# Mutating a nanobody against a Paenibacillus STAS-like domain

The starting design was a nanobody (VHH) modelled against a STAS-like domain-containing protein from Paenibacillus. All structures and binding effects here were computed rather than measured, and may be mistaken. Residues are numbered sequentially along each chain.

Target sequence: MEIKIQNIVGDNCITREDGQKVYELIFPLLQRKDVVTLDFNNIGVFTSPFLNSAIGPLFKDFSREELREQLLFVNINSVGKSLMKIVIENSSRYYSDEKFRKVHDDILSENEDDGEEN

Starting design: QVQLQESGGGLVQAGGSLRLSCAASGGIFSSRIMGWFRQAPGKEREFVAASPRSGGSTYYADSVRGRFTISRDNAKNTVYLEMNSLKPEDTAVYYCAAENEWFPILNDADQYGFWGQGTQVTVSS

Folding the sequences together gives this model.
Amino acid sequence: MEIKIQNIVGDNCITREDGQKVYELIFPLLQRKDVVTLDFNNIGVFTSPFLNSAIGPLFKDFSREELREQLLFVNINSVGKSLMKIVIENSSRYYSDEKFRKVHDDILSENEDDGEEN
Amino acid sequence: QVQLQESGGGLVQAGGSLRLSCAASGGIFSSRIMGWFRQAPGKEREFVAASPRSGGSTYYADSVRGRFTISRDNAKNTVYLEMNSLKPEDTAVYYCAAENEWFPILNDADQYGFWGQGTQVTVSS
Repeated sequence: MEIKIQNIVGDNCITREDGQKVYELIFPLLQRKDVVTLDFNNIGVFTSPFLNSAIGPLFKDFSREELREQLLFVNINSVGKSLMKIVIENSSRYYSDEKFRKVHDDILSENEDDGEEN
Repeated sequence: QVQLQESGGGLVQAGGSLRLSCAASGGIFSSRIMGWFRQAPGKEREFVAASPRSGGSTYYADSVRGRFTISRDNAKNTVYLEMNSLKPEDTAVYYCAAENEWFPILNDADQYGFWGQGTQVTVSS
């Protein structure tokens, strides 16, 4: 399935609110195991708040491997490429570490250990 | 290190068909997006088709949609481009490419880090 981002958010990918619109649209498609291609044609401006809201939270519920196979991109400009790479790398690392940390903390908390929160 | 070798190019009459093959070596073929690009004399290299790792939808440039089919055989580490209803405008060197990053921009050559040497396709009228 191809989704033209311009039709959802207009000419610019700026706000966290618009990023959340994109997230809410693609999340159920990914849950159904659809392959989703995001088309950024005619998008002039990208921001980190937008991409963090649109893409970042996907790593909470989908593995890196699942997203690599299901979430594809076309027509993204050079600024968007750079920001997207950073967002994906940070989100993938954060949620991978969070899942490990949560499992470890749950075990320690059940045993009354000193699992300090950071 | 991924190495790519194209084959199957040649001279064909307009309306004809041709099948390109691209054999990959160096390991992790099944985990990579594979693509075909082409370059006509005096023109910039352009995107033709991309095959996701597995089970995903293929993506085509508008100029070839419905005429070309990309496919892959992960057991043989090979990607194919079946070209039907060929036109003189399809004359170009065709390059096989493999992604070097996990989040590929399918139609952006910069996101492909491994390239074959190319195979010539010439379509005569």

The binder's CDR3 lay along the target strand bearing L72, F73 and V74, with W102 and F103 reaching toward the neighboring helices. Salt bridges linked binder E99 to target R68, E101 to K85, and D108 and D110 to K81. From CDR2, R53 paired with target E65 and E69, while Y59 rested against E2 and V74. This design was the first parent sequence, the best so far against which each mutant was compared.

## 1. F103D

Logged F103D in CDR3. Predicted affinity for the target: much worse. The phenylalanine had nestled against target F73, M84 and I88, and the mutant could not be placed reliably. A charged carboxylate was probably a poor fit for this greasy patch.

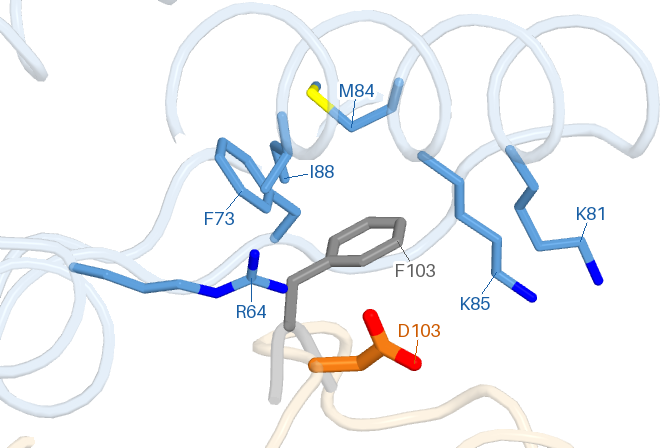
F103D near target F73, M84 and I88, with the old side chain gray, the new one orange and target residues blue. Only one of the repeated predictions is pictured each time, with dashes for its possible hydrogen bonds; the description keeps to bonds found in a majority of the models.

## 2. S31H and P52F

Once S31H and P52F were introduced, the modelled interaction weakened. In CDR1, H31 kept the backbone hydrogen bond to target R68. In CDR2, F52 added target V35 to the existing L72 contact, but neighboring R53 lost its salt bridge to E65. The extra bulk may have shifted CDR2, though neither mutation was tested alone.

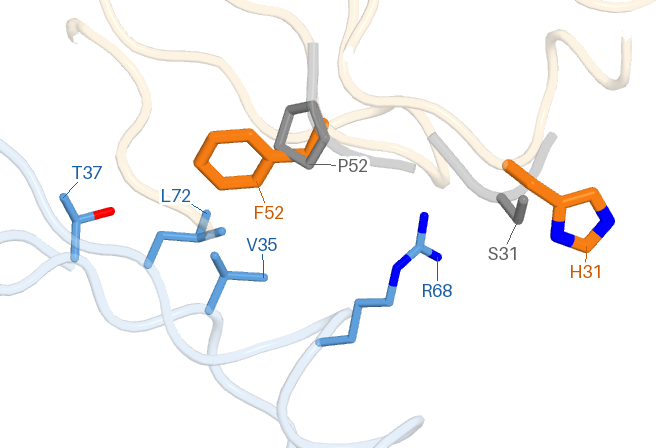
S31H and P52F with target V35, R68 and L72.

## 3. S31A and N107D

With S31A and N107D on the binder, predicted affinity roughly matched the parent sequence, which was retained. A31 preserved the backbone bond to target R68. In CDR3, D107 still touched V74 and bonded to the N75 backbone, but lost the bond to its side chain. Binder F103 also lost contact with target F73. Aspartate's resemblance to asparagine in size and shape may explain the tolerance.

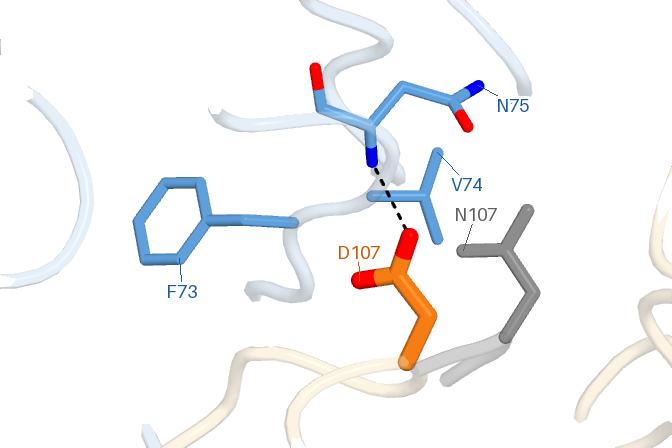
N107D beside target F73, V74 and N75.

## 4. S31L and L106S

Due to S31L and L106S, the predicted interaction was severely undermined. No dependable binding arrangement emerged. L106 had covered target L72 and V74 while pairing its backbone with F73. Small, polar serine would leave that surface exposed, although S31L could also have contributed.

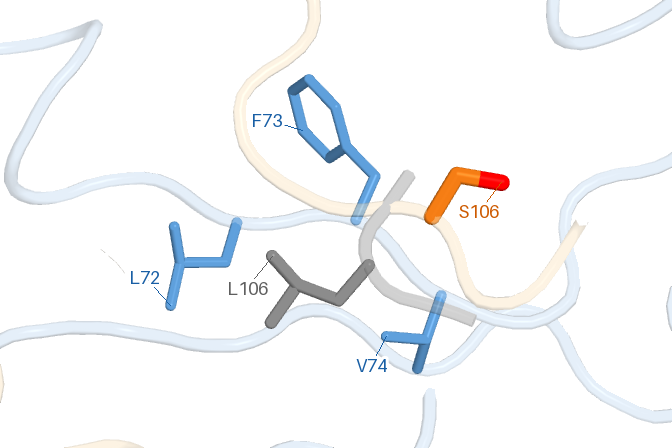
L106S against target L72, F73 and V74.

## 5. R53P, Y59I and D110P

Our model estimated that R53P, Y59I and D110P together greatly diminished binding. The mutant's placement was uncertain. The prolines removed the charges that had paired R53 with target E65 and E69, and D110 with K81, and may have distorted both loops. Isoleucine also replaced the ring lying on target E2 and V74.

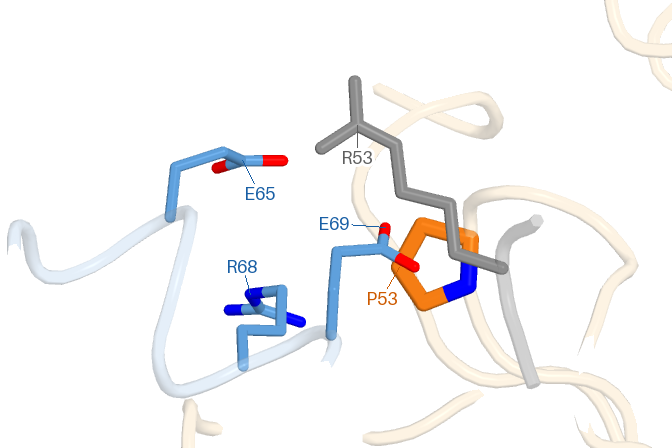
R53P near target E65, R68 and E69.

## 6. S31G, S54A and Y59R

Taken together, S31G, S54A and Y59R appeared to strongly disfavor predicted binding. No convincing complex resulted. S31 had bonded to target R68 through its backbone, and S54 had only grazed E69. Losing the Y59 ring was therefore a plausible cause, though glycine might also have loosened CDR1.

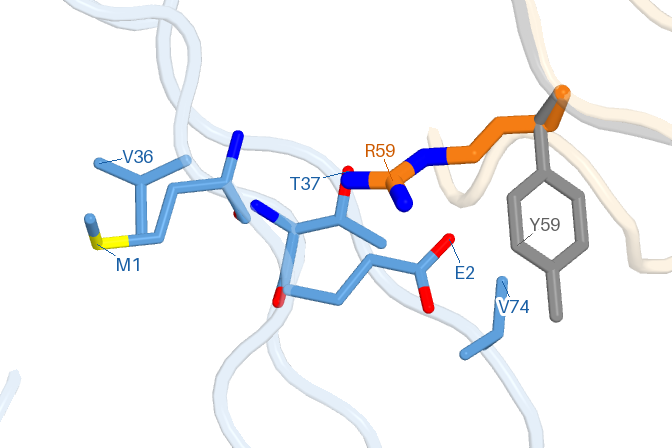
Y59R laid onto the earlier design's pose, near target E2, T37 and V74.

## 7. N107H

Logged N107H. Predicted affinity: sharply reduced. Asparagine had touched target V74 and hydrogen-bonded to both the backbone and side chain of N75. With histidine, the binder found no reliable position, suggesting that a ring could not reproduce the compact amide's geometry.

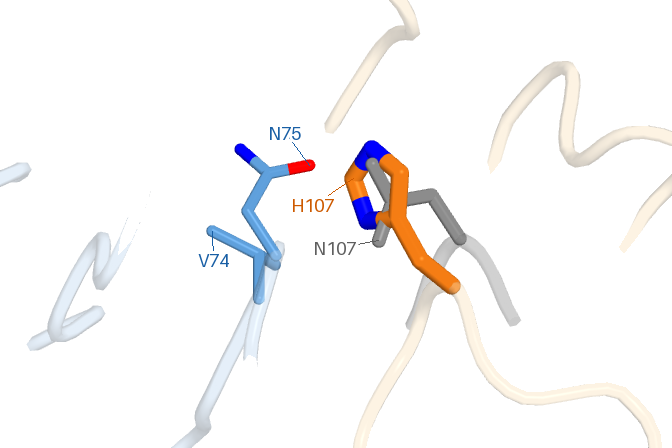
N107H beside target V74 and N75.

## 8. Y59I

Once Y59I was introduced alone, the computed interaction weakened. Tyrosine had lain against target E2 and V74, whereas isoleucine only brushed E2, T37 and V74. The shorter, branched side chain apparently lacked the ring's reach and flat surface.

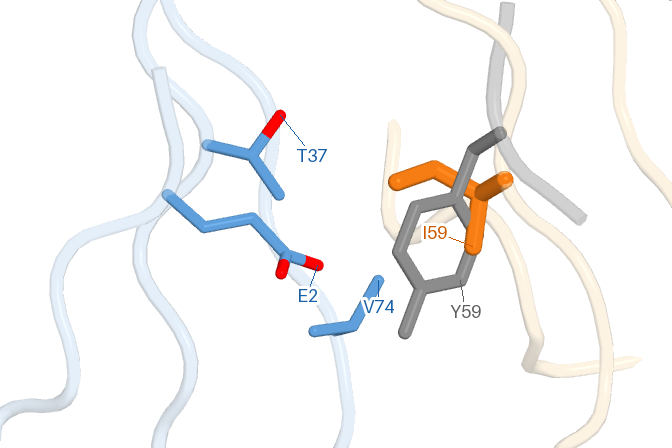
Y59I with target E2, T37 and V74.

## 9. N107R

With N107R on the binder, predicted affinity fell far below the parent sequence. The model could not settle on a complex. Arginine donates hydrogen bonds readily, but was probably too long to replace those that asparagine had made with target N75.

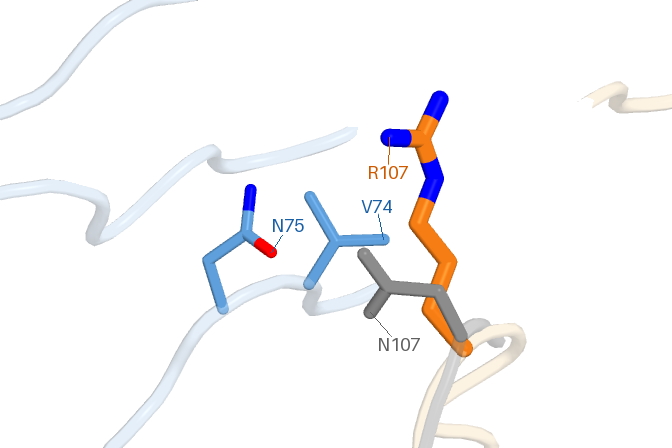
N107R beside target V74 and N75.

## 10. I105L and N107H

Due to I105L and N107H, the modelled interaction was badly undermined. I105 had contacted target F73, V74, I76 and K81, and the mutant had no trustworthy placement. Because N107H alone had produced a large drop, this said little about leucine at 105.

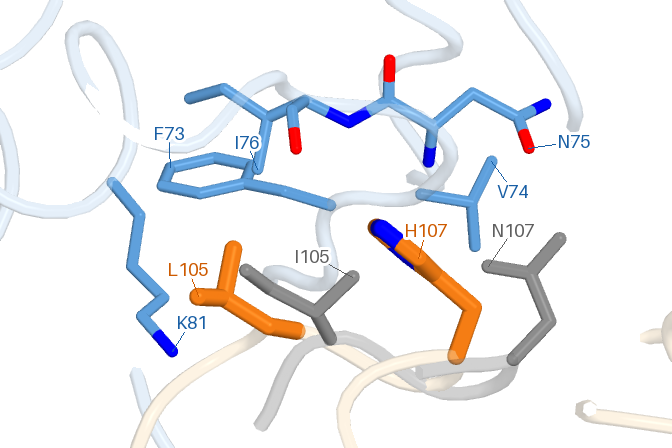
I105L and N107H with target F73, V74, N75, I76 and K81.

## 11. Y59L, F103M and L106T

Our model estimated that Y59L, F103M and L106T cut binding drastically. The binding arrangement was unresolved. The mutations removed the rings facing target V74 and M84 and shortened the side chain over L72. Cumulative loss of hydrophobic fit was a likely explanation, but the individual costs could not be separated.

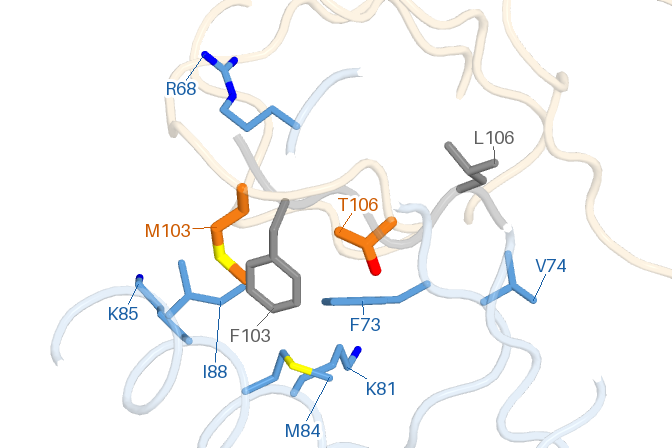
F103M and L106T with target F73, V74, M84 and I88.

## 12. S54G and L106P

As a pair, S54G and L106P appeared highly unfavorable to predicted binding. The binder could not be positioned with confidence. S54 had scarcely met target E69, whereas L106 had paired with the F73 backbone. Proline lacks an amide hydrogen and restricts backbone shape, so it may have disrupted that pairing.

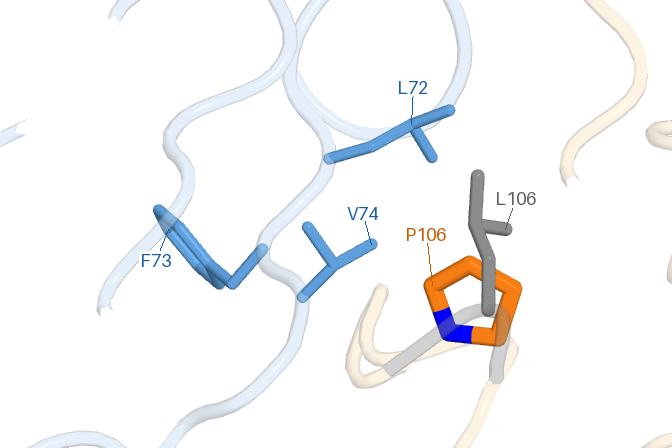
L106P against target L72, F73 and V74.

## 13. W102P and Q111N

Logged W102P and Q111N, both in CDR3. Predicted affinity: improved, making this the parent sequence. Tryptophan had contacted target F59, R64, L67, R68 and I88, yet proline only skimmed R64 and R68. N111 gave up a faint contact with K81. These losses did not explain the gain; proline may have stiffened the loop in a useful shape.

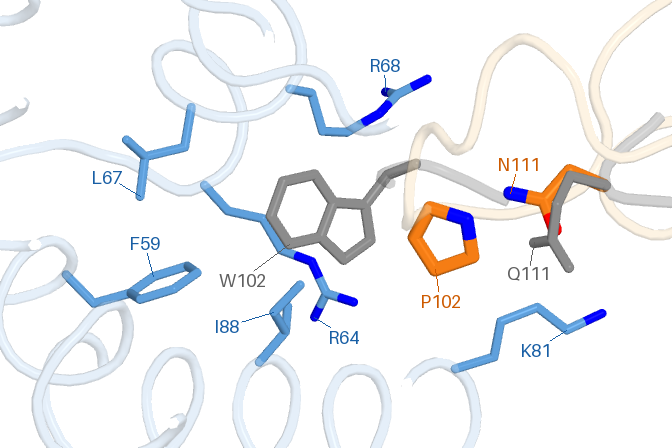
W102P and Q111N with target F59, R64, L67, R68, K81 and I88.

## 14. I105V

Once I105V was introduced, the predicted interaction strengthened, and the mutation was carried forward. Valine kept the contacts with target F73, I76 and K81. Elsewhere, binder P104 lost its contact with F73 and D110 its salt bridge to K81. The contacts left the improvement unexplained, although a smaller branched side chain may have fitted more easily.

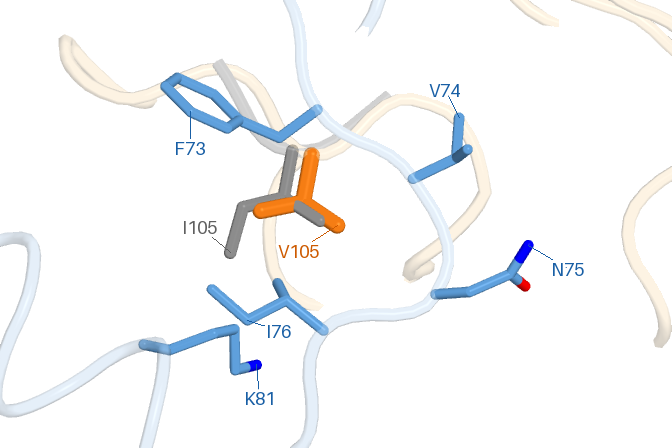
I105V with target F73, I76 and K81.

## 15. S54I, S57T and E101A

With S54I, S57T and E101A on the binder, predicted affinity rose above the parent sequence, and all were kept. In CDR2, I54 pressed against target E69, which serine had only grazed, while T57 loosened its contact with V35. A101 lost the K85 salt bridge but gained a backbone hydrogen bond to R68. Binder P102 also bonded to R68 through backbone and met K85, and P104 touched R68. A closer fit against the helices may have outweighed the lost charge pair.

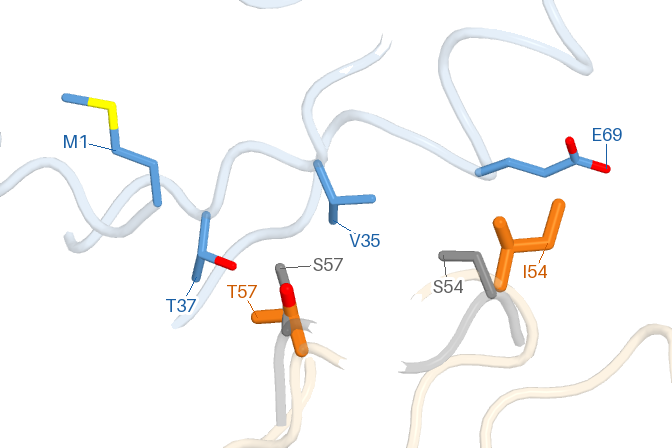
S54I and S57T with target V35, T37 and E69.

## 16. R53L and V105R

Due to R53L and V105R, the computed interaction was heavily undermined. No reliable complex was found. Leucine could not maintain the salt bridge to target E69. Arginine put a long, positive side chain where valine had fitted among target F73, I76 and the likewise positive K81. Either change could have been responsible.

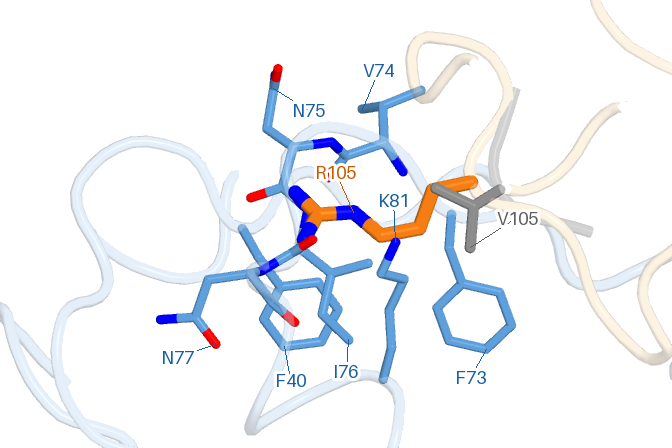
V105R laid onto the earlier design's pose, near target F73, I76 and K81.

## 17. I33M and N107Y

Our model estimated that I33M and N107Y greatly diminished binding. In CDR1, M33 lost a marginal contact with target L72. Y107 still touched V74 but no longer hydrogen-bonded to N75. Binder Y59 also left V74, and V105 and N111 lost contacts with K81. As with histidine and arginine, bulk at 107 was the likely problem.

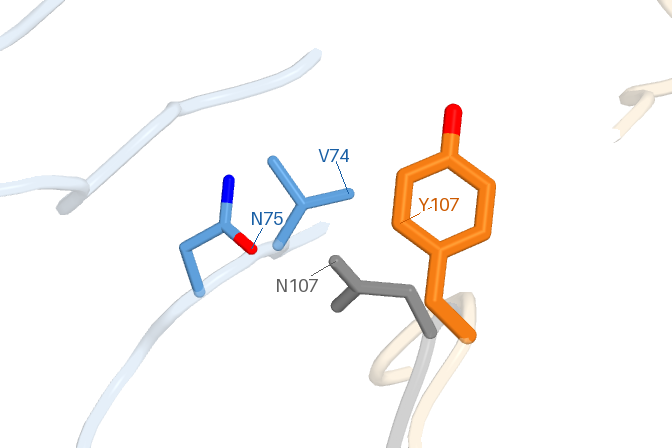
N107Y beside target V74 and N75.

## 18. F29I and P52G

Taken together, F29I and P52G appeared to favor predicted binding, and both were kept. Position 29 in CDR1 had no steady target contact before or after, and G52 gave up proline's contact with target L72. However, binder R53 regained its E65 salt bridge, and I54 and T57 settled onto V35, while N111 lost a hydrogen bond to K81. Glycine may have let CDR2 sit closer, though its effect was not isolated.

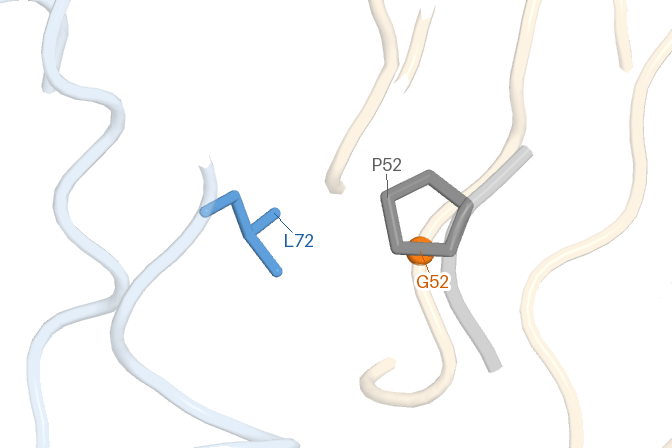
P52G near target L72.

## What this target wants from a binder

The best design was mutant 18, carrying F29I, P52G, S54I, S57T, E101A, W102P, I105V and Q111N. Its predicted binding was far better than the starting design's, and its interface was modelled with confidence.

Final design: QVQLQESGGGLVQAGGSLRLSCAASGGIISSRIMGWFRQAPGKEREFVAASGRIGGTTYYADSVRGRFTISRDNAKNTVYLEMNSLKPEDTAVYYCAAENAPFPVLNDADNYGFWGQGTQVTVSS

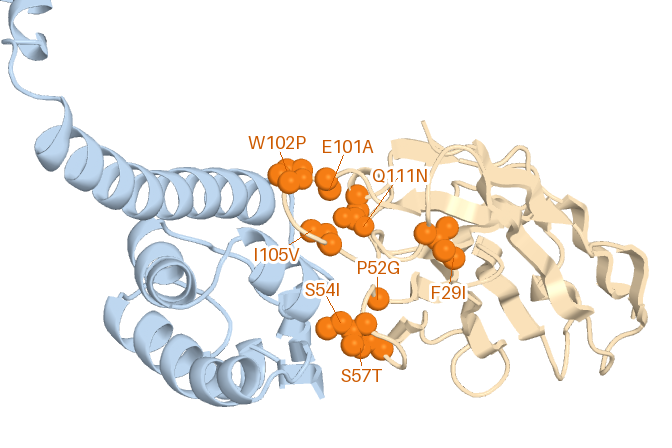
The final complex, with the target pale blue, the binder pale orange and side chains that differ from the start as orange spheres.

The predictions favored a CDR3 whose backbone paired with target F73 through P104 and L106, supported by well-fitted hydrophobic side chains. F103 covered target F73, M84 and I88, the small V105 met F73 and I76, and L106 lay over L72 and V74. Position 107 suited a compact polar residue, asparagine or possibly aspartate, that could hydrogen-bond to target N75. In CDR2, tyrosine at 59 was preferred against target E2 and V74.

Complementary charges surrounded this core: binder R53 faced target E65 and E69, E99 faced R68, and D108 and D110 faced K81, though none was tested alone. The favored combinations also included G52, I54, A101 and P102, so more bulk or more salt bridges did not necessarily help.

The predictions argued against aspartate at 103, bulky residues at 107 and isoleucine at 59. On the weaker evidence of combined mutations, they also discouraged polar residues or proline at 106, arginine at 105, a large ring at 52 and removing the charge at 53.